Substitutions in a minibinder against a weevil rhodanese domain-containing protein

The surface covered by this binder was mostly helical, with a stretch of strand and a few loop residues alongside, and it mixed aromatic and aliphatic side chains with polar groups. It belongs to a rhodanese domain-containing protein from Curculionidae, and the sequence used may be a single domain of that protein. The minibinder had 69 residues arranged in three helices. All structures and changes in binding described here came from calculation, not from experiment.

Target sequence: MYNFPNICTYIKSNNGNIVHMRFFSNTAEINYIVDFNEVKKLKNNKEAVLIDVRKPEELAEHGSIPGSINIPLDDIEKSLKDLSEKDFLKKYGIPKPTPDSPIIFSCMKGNRSTKAHTLAQTLGYKNAKNYTGGWTDWAEKNKK

Starting binder: SDEIEMLYGFYLMTKEQQKILIQAEKDFNKLAKIIKDPKEQEKLADMIMNLFKKYAKEAMKKAEKDDND

Folding the sequences together gives this model.
Amino acid sequence: MYNFPNICTYIKSNNGNIVHMRFFSNTAEINYIVDFNEVKKLKNNKEAVLIDVRKPEELAEHGSIPGSINIPLDDIEKSLKDLSEKDFLKKYGIPKPTPDSPIIFSCMKGNRSTKAHTLAQTLGYKNAKNYTGGWTDWAEKNKK
Amino acid sequence: SDEIEMLYGFYLMTKEQQKILIQAEKDFNKLAKIIKDPKEQEKLADMIMNLFKKYAKEAMKKAEKDDND
């Protein structure tokens, strides 16, 4: 009987001949990308936590999406994995997300938020989503 | 870890590359029901995983160049 990680499961053939791959289709199904309009709705609906993974100086220089919480990418794994609920609340001013919490990650161009989303998924945050357009998309669309 | 890098690489590659891998997986699962030799099944799976690693490596390298600051 085989017990592989839930995200990297593929075949092992021993006594039986059944060989099965399921990594790519399963991974694609949980790739939750959101766009500008979905993020824009959050100003009126606080059911999702918008986490900006840029460095603080980028927020100071360029601005931030209203209602977002800054947790730099380097701190994401430690904050979601290791901080207690009490310490997380103290540090970030919001309750620590639960595994079912709707989280949206954002950064400047989408690459850092893709990594944060990946980390969150591996930590069991199965409702994590990714705003791949990031600040560049937000700033562009809010001009208009 | 290796799991994080695999997921990250898959999410970074193009939609077209993702579709190619999804179709290859689908075809592999059909062929595995016909090809009963475990060594031949493994050979086919290894070819798909090598293509995945190539696409993922290219995508991660490009992302590092784009985000290097």

Every substitution was in the binder. Each candidate was built on, and compared with, the baseline, meaning the best design up to that point.

1. With p.Tyr11Arg in helix 1, predicted affinity was higher, and this became the baseline. The tyrosine had hydrogen-bonded to the backbone of target Thr27 and rested against Thr27, Asn31 and His117. Arginine instead hydrogen-bonded to target Thr118 and Gln121, which suggested that a long, flexible donor suited this polar patch.

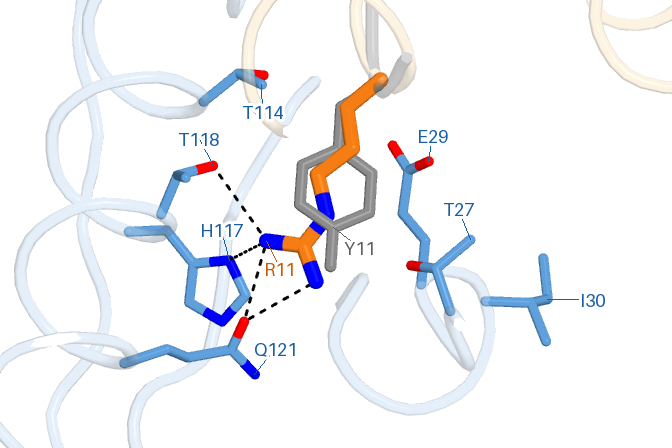
The p.Tyr11Arg site, with the old side chain in gray, the new one in orange and target residues, including Thr27, Thr118 and Gln121, in blue. The close-ups each come from a single predicted structure, whose polar contacts are dashed; some don't hold up in repeat predictions, and the text doesn't count them.

2. The substitution p.Arg11His gave much lower predicted affinity, so arginine stayed. No reliable bound arrangement emerged, leaving no new contacts to inspect. Histidine is shorter and mostly uncharged, and may have been unable to reproduce arginine's bonds to target Thr118 and Gln121.

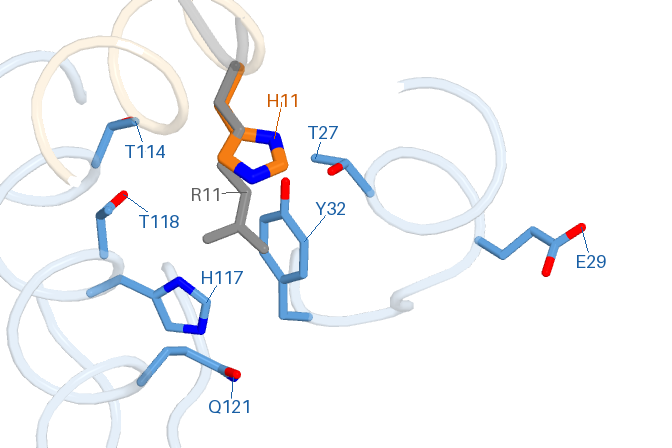
Binder p.Arg11His beside target Thr27, His117, Thr118 and Gln121.

3. Predicted affinity was much higher with p.Leu7Met in helix 1, which was carried forward. Leucine had touched target Thr27 and Thr118; methionine kept both and also reached Phe23 and Thr122. Its unbranched, flexible chain probably fitted better between these target helices. Binder Arg11 also gained a hydrogen bond to the backbone of target Thr27.

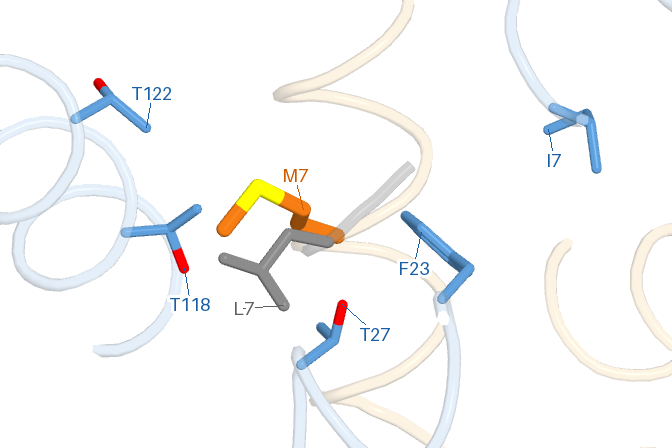
Binder p.Leu7Met among target Ile7, Phe23, Thr27, Thr118 and Thr122.

4. Combining p.Glu3Asp, p.Ile22Leu and p.Ile48Val, one in each helix, lowered predicted affinity sharply, and the baseline stood. Binder Glu3 had lacked a stable contact, and aspartate only grazed target Ile7. Position 22 lost its hold on target Phe24, while position 48 kept target Met21 but traded Phe24 for Phe23. The binder also shifted, and this candidate alone could not show which substitution was responsible.

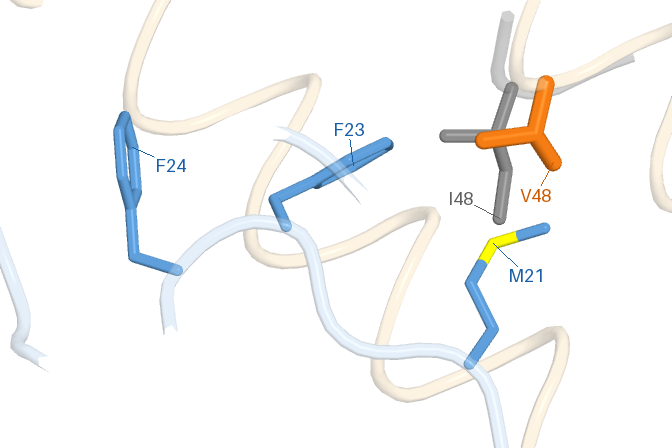
Binder p.Ile48Val with target Met21, Phe23 and Phe24.

5. On its own, p.Ile22Leu in helix 2 also left predicted affinity much lower and was dropped. The contact with target Phe24 again disappeared, the binder moved, and its Met6 and Met7 came away from target Phe23. Merely relocating a side-chain branch was therefore enough to do damage, and it could have accounted for the previous result.

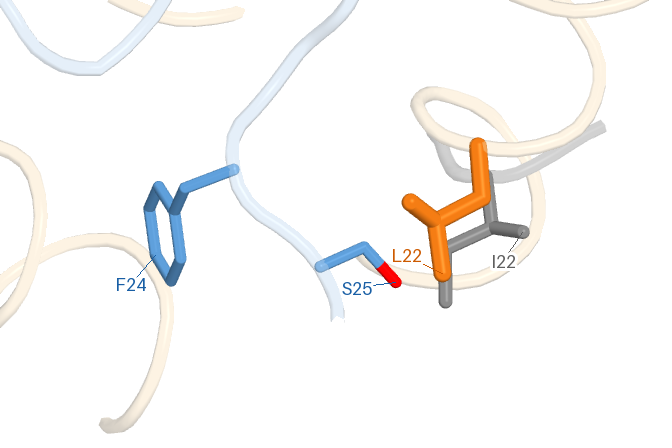
Binder p.Ile22Leu next to target Phe24 and Ser25.

6. Predicted affinity was essentially unchanged by p.Ile4Leu in helix 1, so the baseline remained. Isoleucine had lain against target Leu119 and Thr122, whereas leucine lay against Thr118 and Leu119. This looked like an even exchange of packing, although binder Glu5 lost its salt bridge to target Lys115.

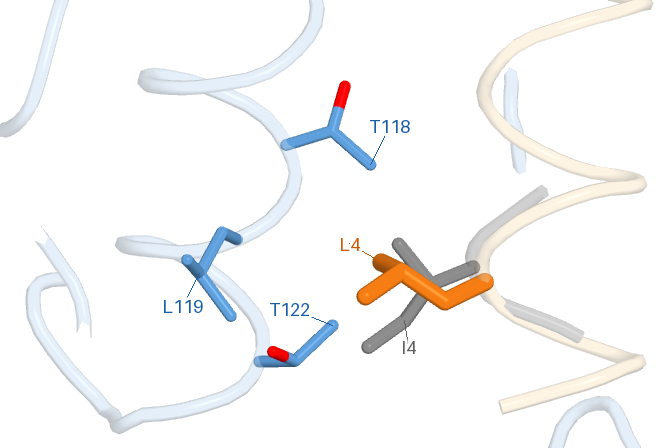
Binder p.Ile4Leu near target Thr118, Leu119 and Thr122.

7. Together, p.Ile4Leu, p.Asp46Lys and p.Ile48Val gave higher predicted affinity, and all three entered the baseline. Binder Leu4 packed as it had alone. In helix 3, Val48 preserved isoleucine's contacts with target Met21 and Phe24, while Lys46 had no lasting partner where aspartate had brushed target Phe4. Since p.Ile4Leu alone had been neutral, the gain probably involved the other substitutions or the combination, but the contacts did not explain it.

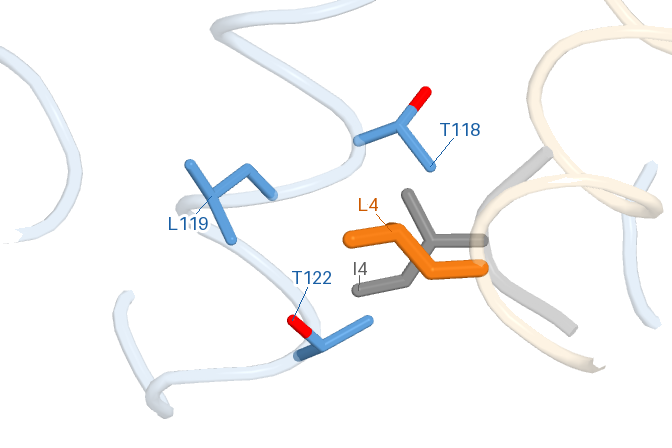
The p.Ile4Leu site in the combined candidate, with target Thr118, Leu119 and Thr122.

8. Introducing p.Phe52Tyr in helix 3 lowered predicted affinity, and it was not kept. Phenylalanine had contacted target Phe23 and Phe24, but tyrosine retained only Phe24. A hydroxyl is costly to bury without a partner and may have been unwelcome on this aromatic patch. Binder Glu42 and Met49 also lost contact with target Phe4 and Ile7, respectively.

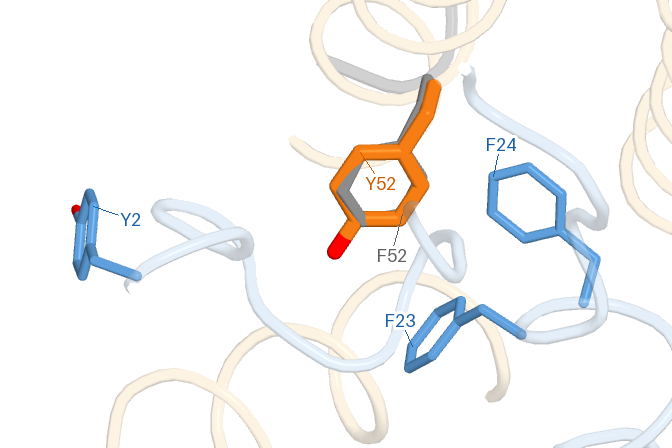
Binder p.Phe52Tyr with target Tyr2, Phe23 and Phe24.

9. The candidate carrying p.Ile22Leu, p.Met47Lys and p.Phe52Tyr had far lower predicted affinity and was set aside. Binder Tyr52 again lacked the contact with target Phe23, and position 47 in helix 3 made no persistent contact before or after. This time binder Leu22 did touch target Phe24 and Ser25, so lost packing there could not be the explanation. Two of these substitutions had been unfavorable alone; the effect of p.Met47Lys remained unresolved.

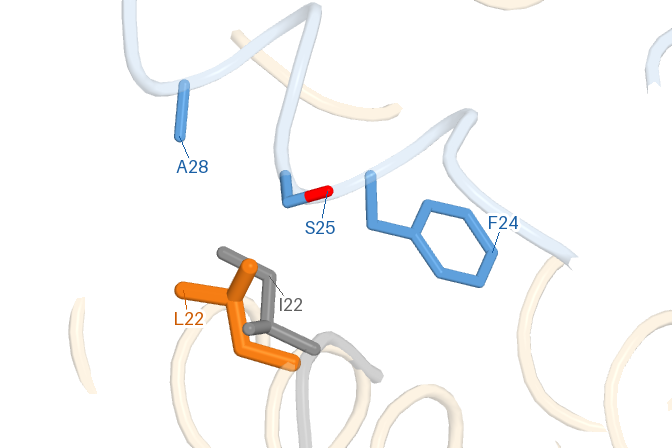
The p.Ile22Leu site in the combined candidate, with target Phe24 and Ser25.

10. Much lower predicted affinity followed p.Phe10Tyr in helix 1, so phenylalanine was retained. The original ring had bridged target Phe24 and Thr27, while tyrosine touched only Phe24. The binder repositioned, taking its Met6 and Met7 off target Phe23. As at position 52, an added hydroxyl seemed hard to accommodate.

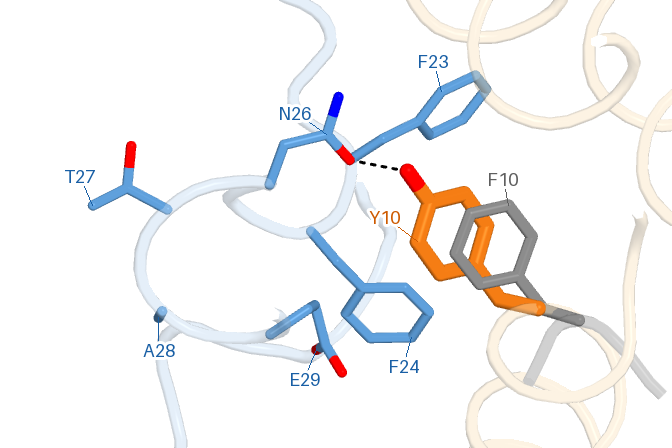
Binder p.Phe10Tyr beside target Phe23, Phe24, Thr27 and Ala28.

11. With p.Glu25Asp in helix 2, predicted affinity was far lower, and the baseline held. Glutamate had hydrogen-bonded to the backbone of target Phe23, Phe24 and Ser25 and to the Ser25 side chain, apparently capping the start of a helix, where free amide groups welcome a carboxylate. Aspartate instead formed a hydrogen bond with target His20 and a salt bridge with Arg22 in a displaced complex. It had the same charge but, being one methylene shorter, probably lacked the reach.

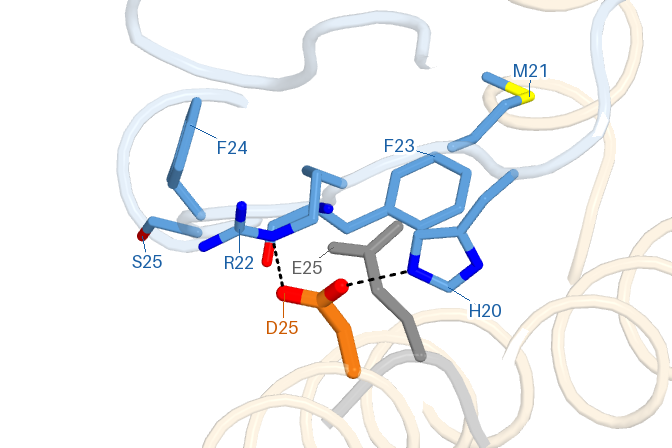
Binder p.Glu25Asp along the target segment from His20 to Ser25.

12. The aromatic substitution p.Arg11Phe made predicted affinity much lower and was discarded. Baseline arginine had hydrogen-bonded to target Thr118, Gln121 and the Thr27 backbone, and had also leaned on Glu29. Phenylalanine settled against target Thr27, Tyr32, His117 and Thr118 as the binder shifted, but that packing apparently could not replace the polar bonds.

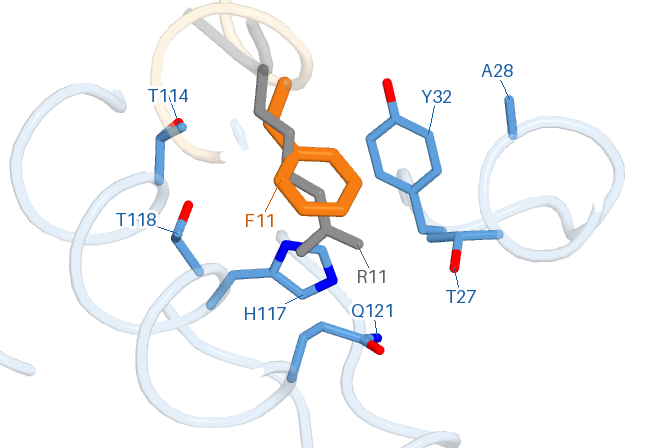
Binder p.Arg11Phe among target Thr27, Tyr32, His117 and Thr118.

13. Predicted affinity was also far lower for p.Arg11Lys, leaving the baseline as it was. Lysine bonded to target Gln121 and touched Thr27 and Thr114, but the bonds to Thr118 and the Thr27 backbone were gone and the binder moved. Positive charge seemed insufficient without arginine's broad guanidinium group, which can serve several acceptors at once.

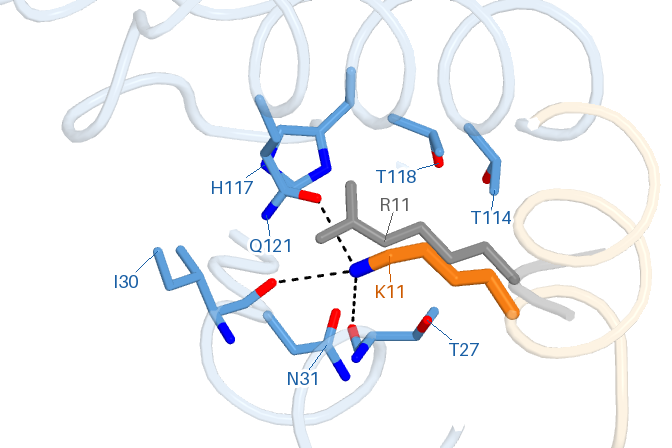
Binder p.Arg11Lys with target Thr27, Thr114, Thr118 and Gln121.

14. For p.Arg11Leu, predicted affinity was again much lower, and arginine was kept. The binder could not be placed on the target with any certainty, so contacts offered no explanation. Chemically, leucine's side chain could supply none of arginine's hydrogen bonds.

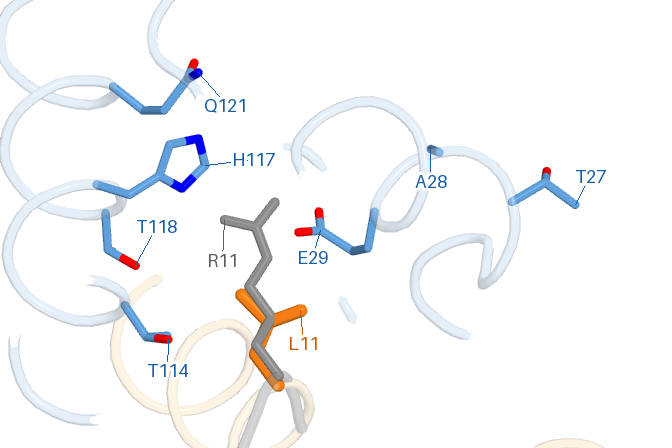
Binder p.Arg11Leu near target Thr27, Glu29, Thr118 and Gln121.

15. In helix 3, p.Val48Arg lowered predicted affinity greatly and was rejected. Valine had nestled against target Met21 and Phe24, whereas arginine only skimmed His20 and the binder sat differently. A long, charged side chain was probably a poor match for this hydrophobic spot.

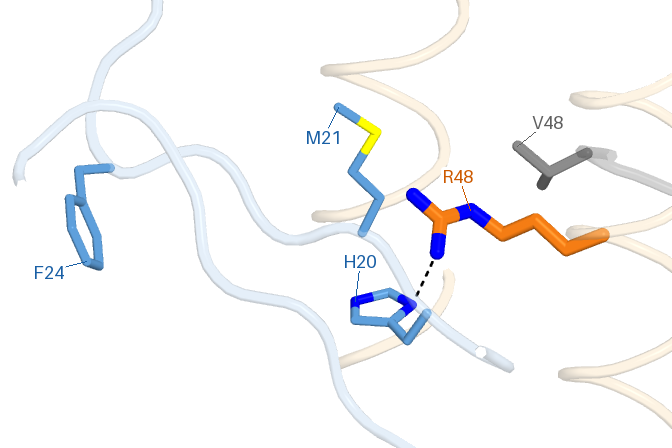
Binder p.Val48Arg beside target His20, Met21 and Phe24.

16. The set p.Phe10Ile, p.Glu42Trp and p.Lys53Arg produced much lower predicted affinity, and none was adopted. Binder position 10 kept target Phe24 but exchanged Thr27 for Phe23. In helix 3, Glu42 had touched target Phe4; tryptophan instead met target Tyr2, Cys8 and Val19 and hydrogen-bonded to Tyr10. Binder position 53 had no regular partner either way. The complex rearranged, and binder Arg11 lost its bond to the target Thr27 backbone. The new contacts evidently did not compensate, though no single substitution could be blamed.

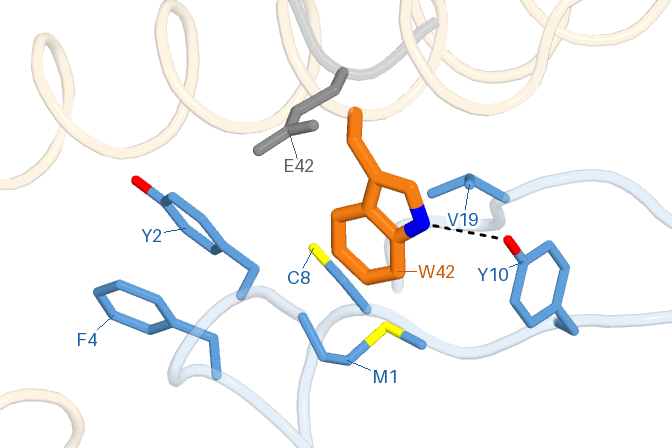
Binder p.Glu42Trp among target Tyr2, Phe4, Cys8, Tyr10 and Val19.

17. With p.Arg11Asn, predicted affinity was far lower, and the baseline was unchanged. Asparagine still hydrogen-bonded to target Thr118 and Gln121 but lost Thr27 and Glu29. The binder shifted, and its Leu4 left target Thr118 and Leu119. The shorter side chain may have made its bonds only at the expense of packing elsewhere.

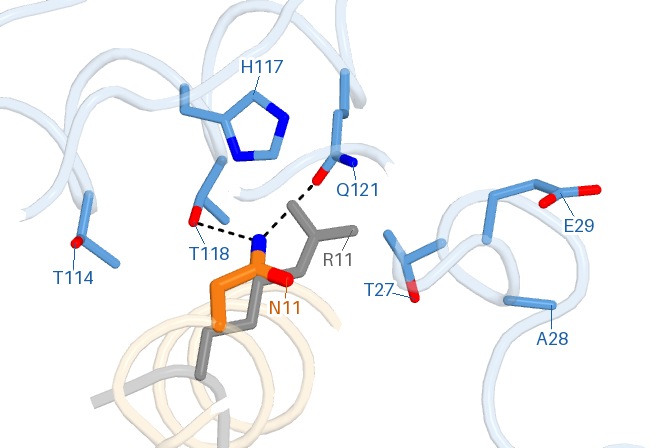
Binder p.Arg11Asn with target Thr27, Glu29, Thr118 and Gln121.

The best design was candidate 7, which carried p.Ile4Leu, p.Leu7Met, p.Tyr11Arg, p.Asp46Lys and p.Ile48Val. Its predicted affinity was much higher than that of the starting binder, and its interface was modelled with confidence.

Final binder: SDELEMMYGFRLMTKEQQKILIQAEKDFNKLAKIIKDPKEQEKLAKMVMNLFKKYAKEAMKKAEKDDND

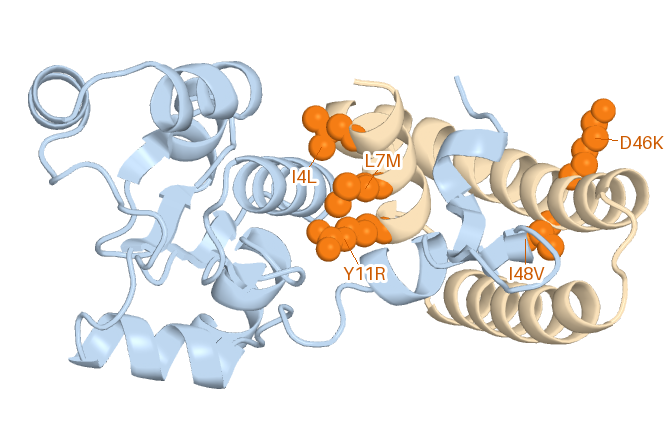
The whole final complex, with the target in pale blue, the binder in pale orange and the side chains that differ from the start as orange spheres.

For this target, the predictions favored a hydrophobic cover over its Met21, Phe23 and Phe24. On the binder, that meant flexible methionine at 7, phenylalanine at 10 and 52, isoleucine at 22 and a compact aliphatic residue such as valine at 48. Position 4, against target Leu119, accepted either leucine or isoleucine. They also favored long polar anchors: binder Glu25 on the target backbone from Phe23 to Ser25, and binder Arg11 linking target Thr27 to Thr118 and Gln121.

The changes to avoid, by the same predictions, were hydroxyls on the binder's rings at 10 and 52, leucine at 22, arginine at 48, a shorter acid at 25 and every tested replacement for Arg11. Several of these looked conservative, which suggested that reach, branching and hydrogen-bond geometry mattered here even when charge or hydrophobicity was preserved.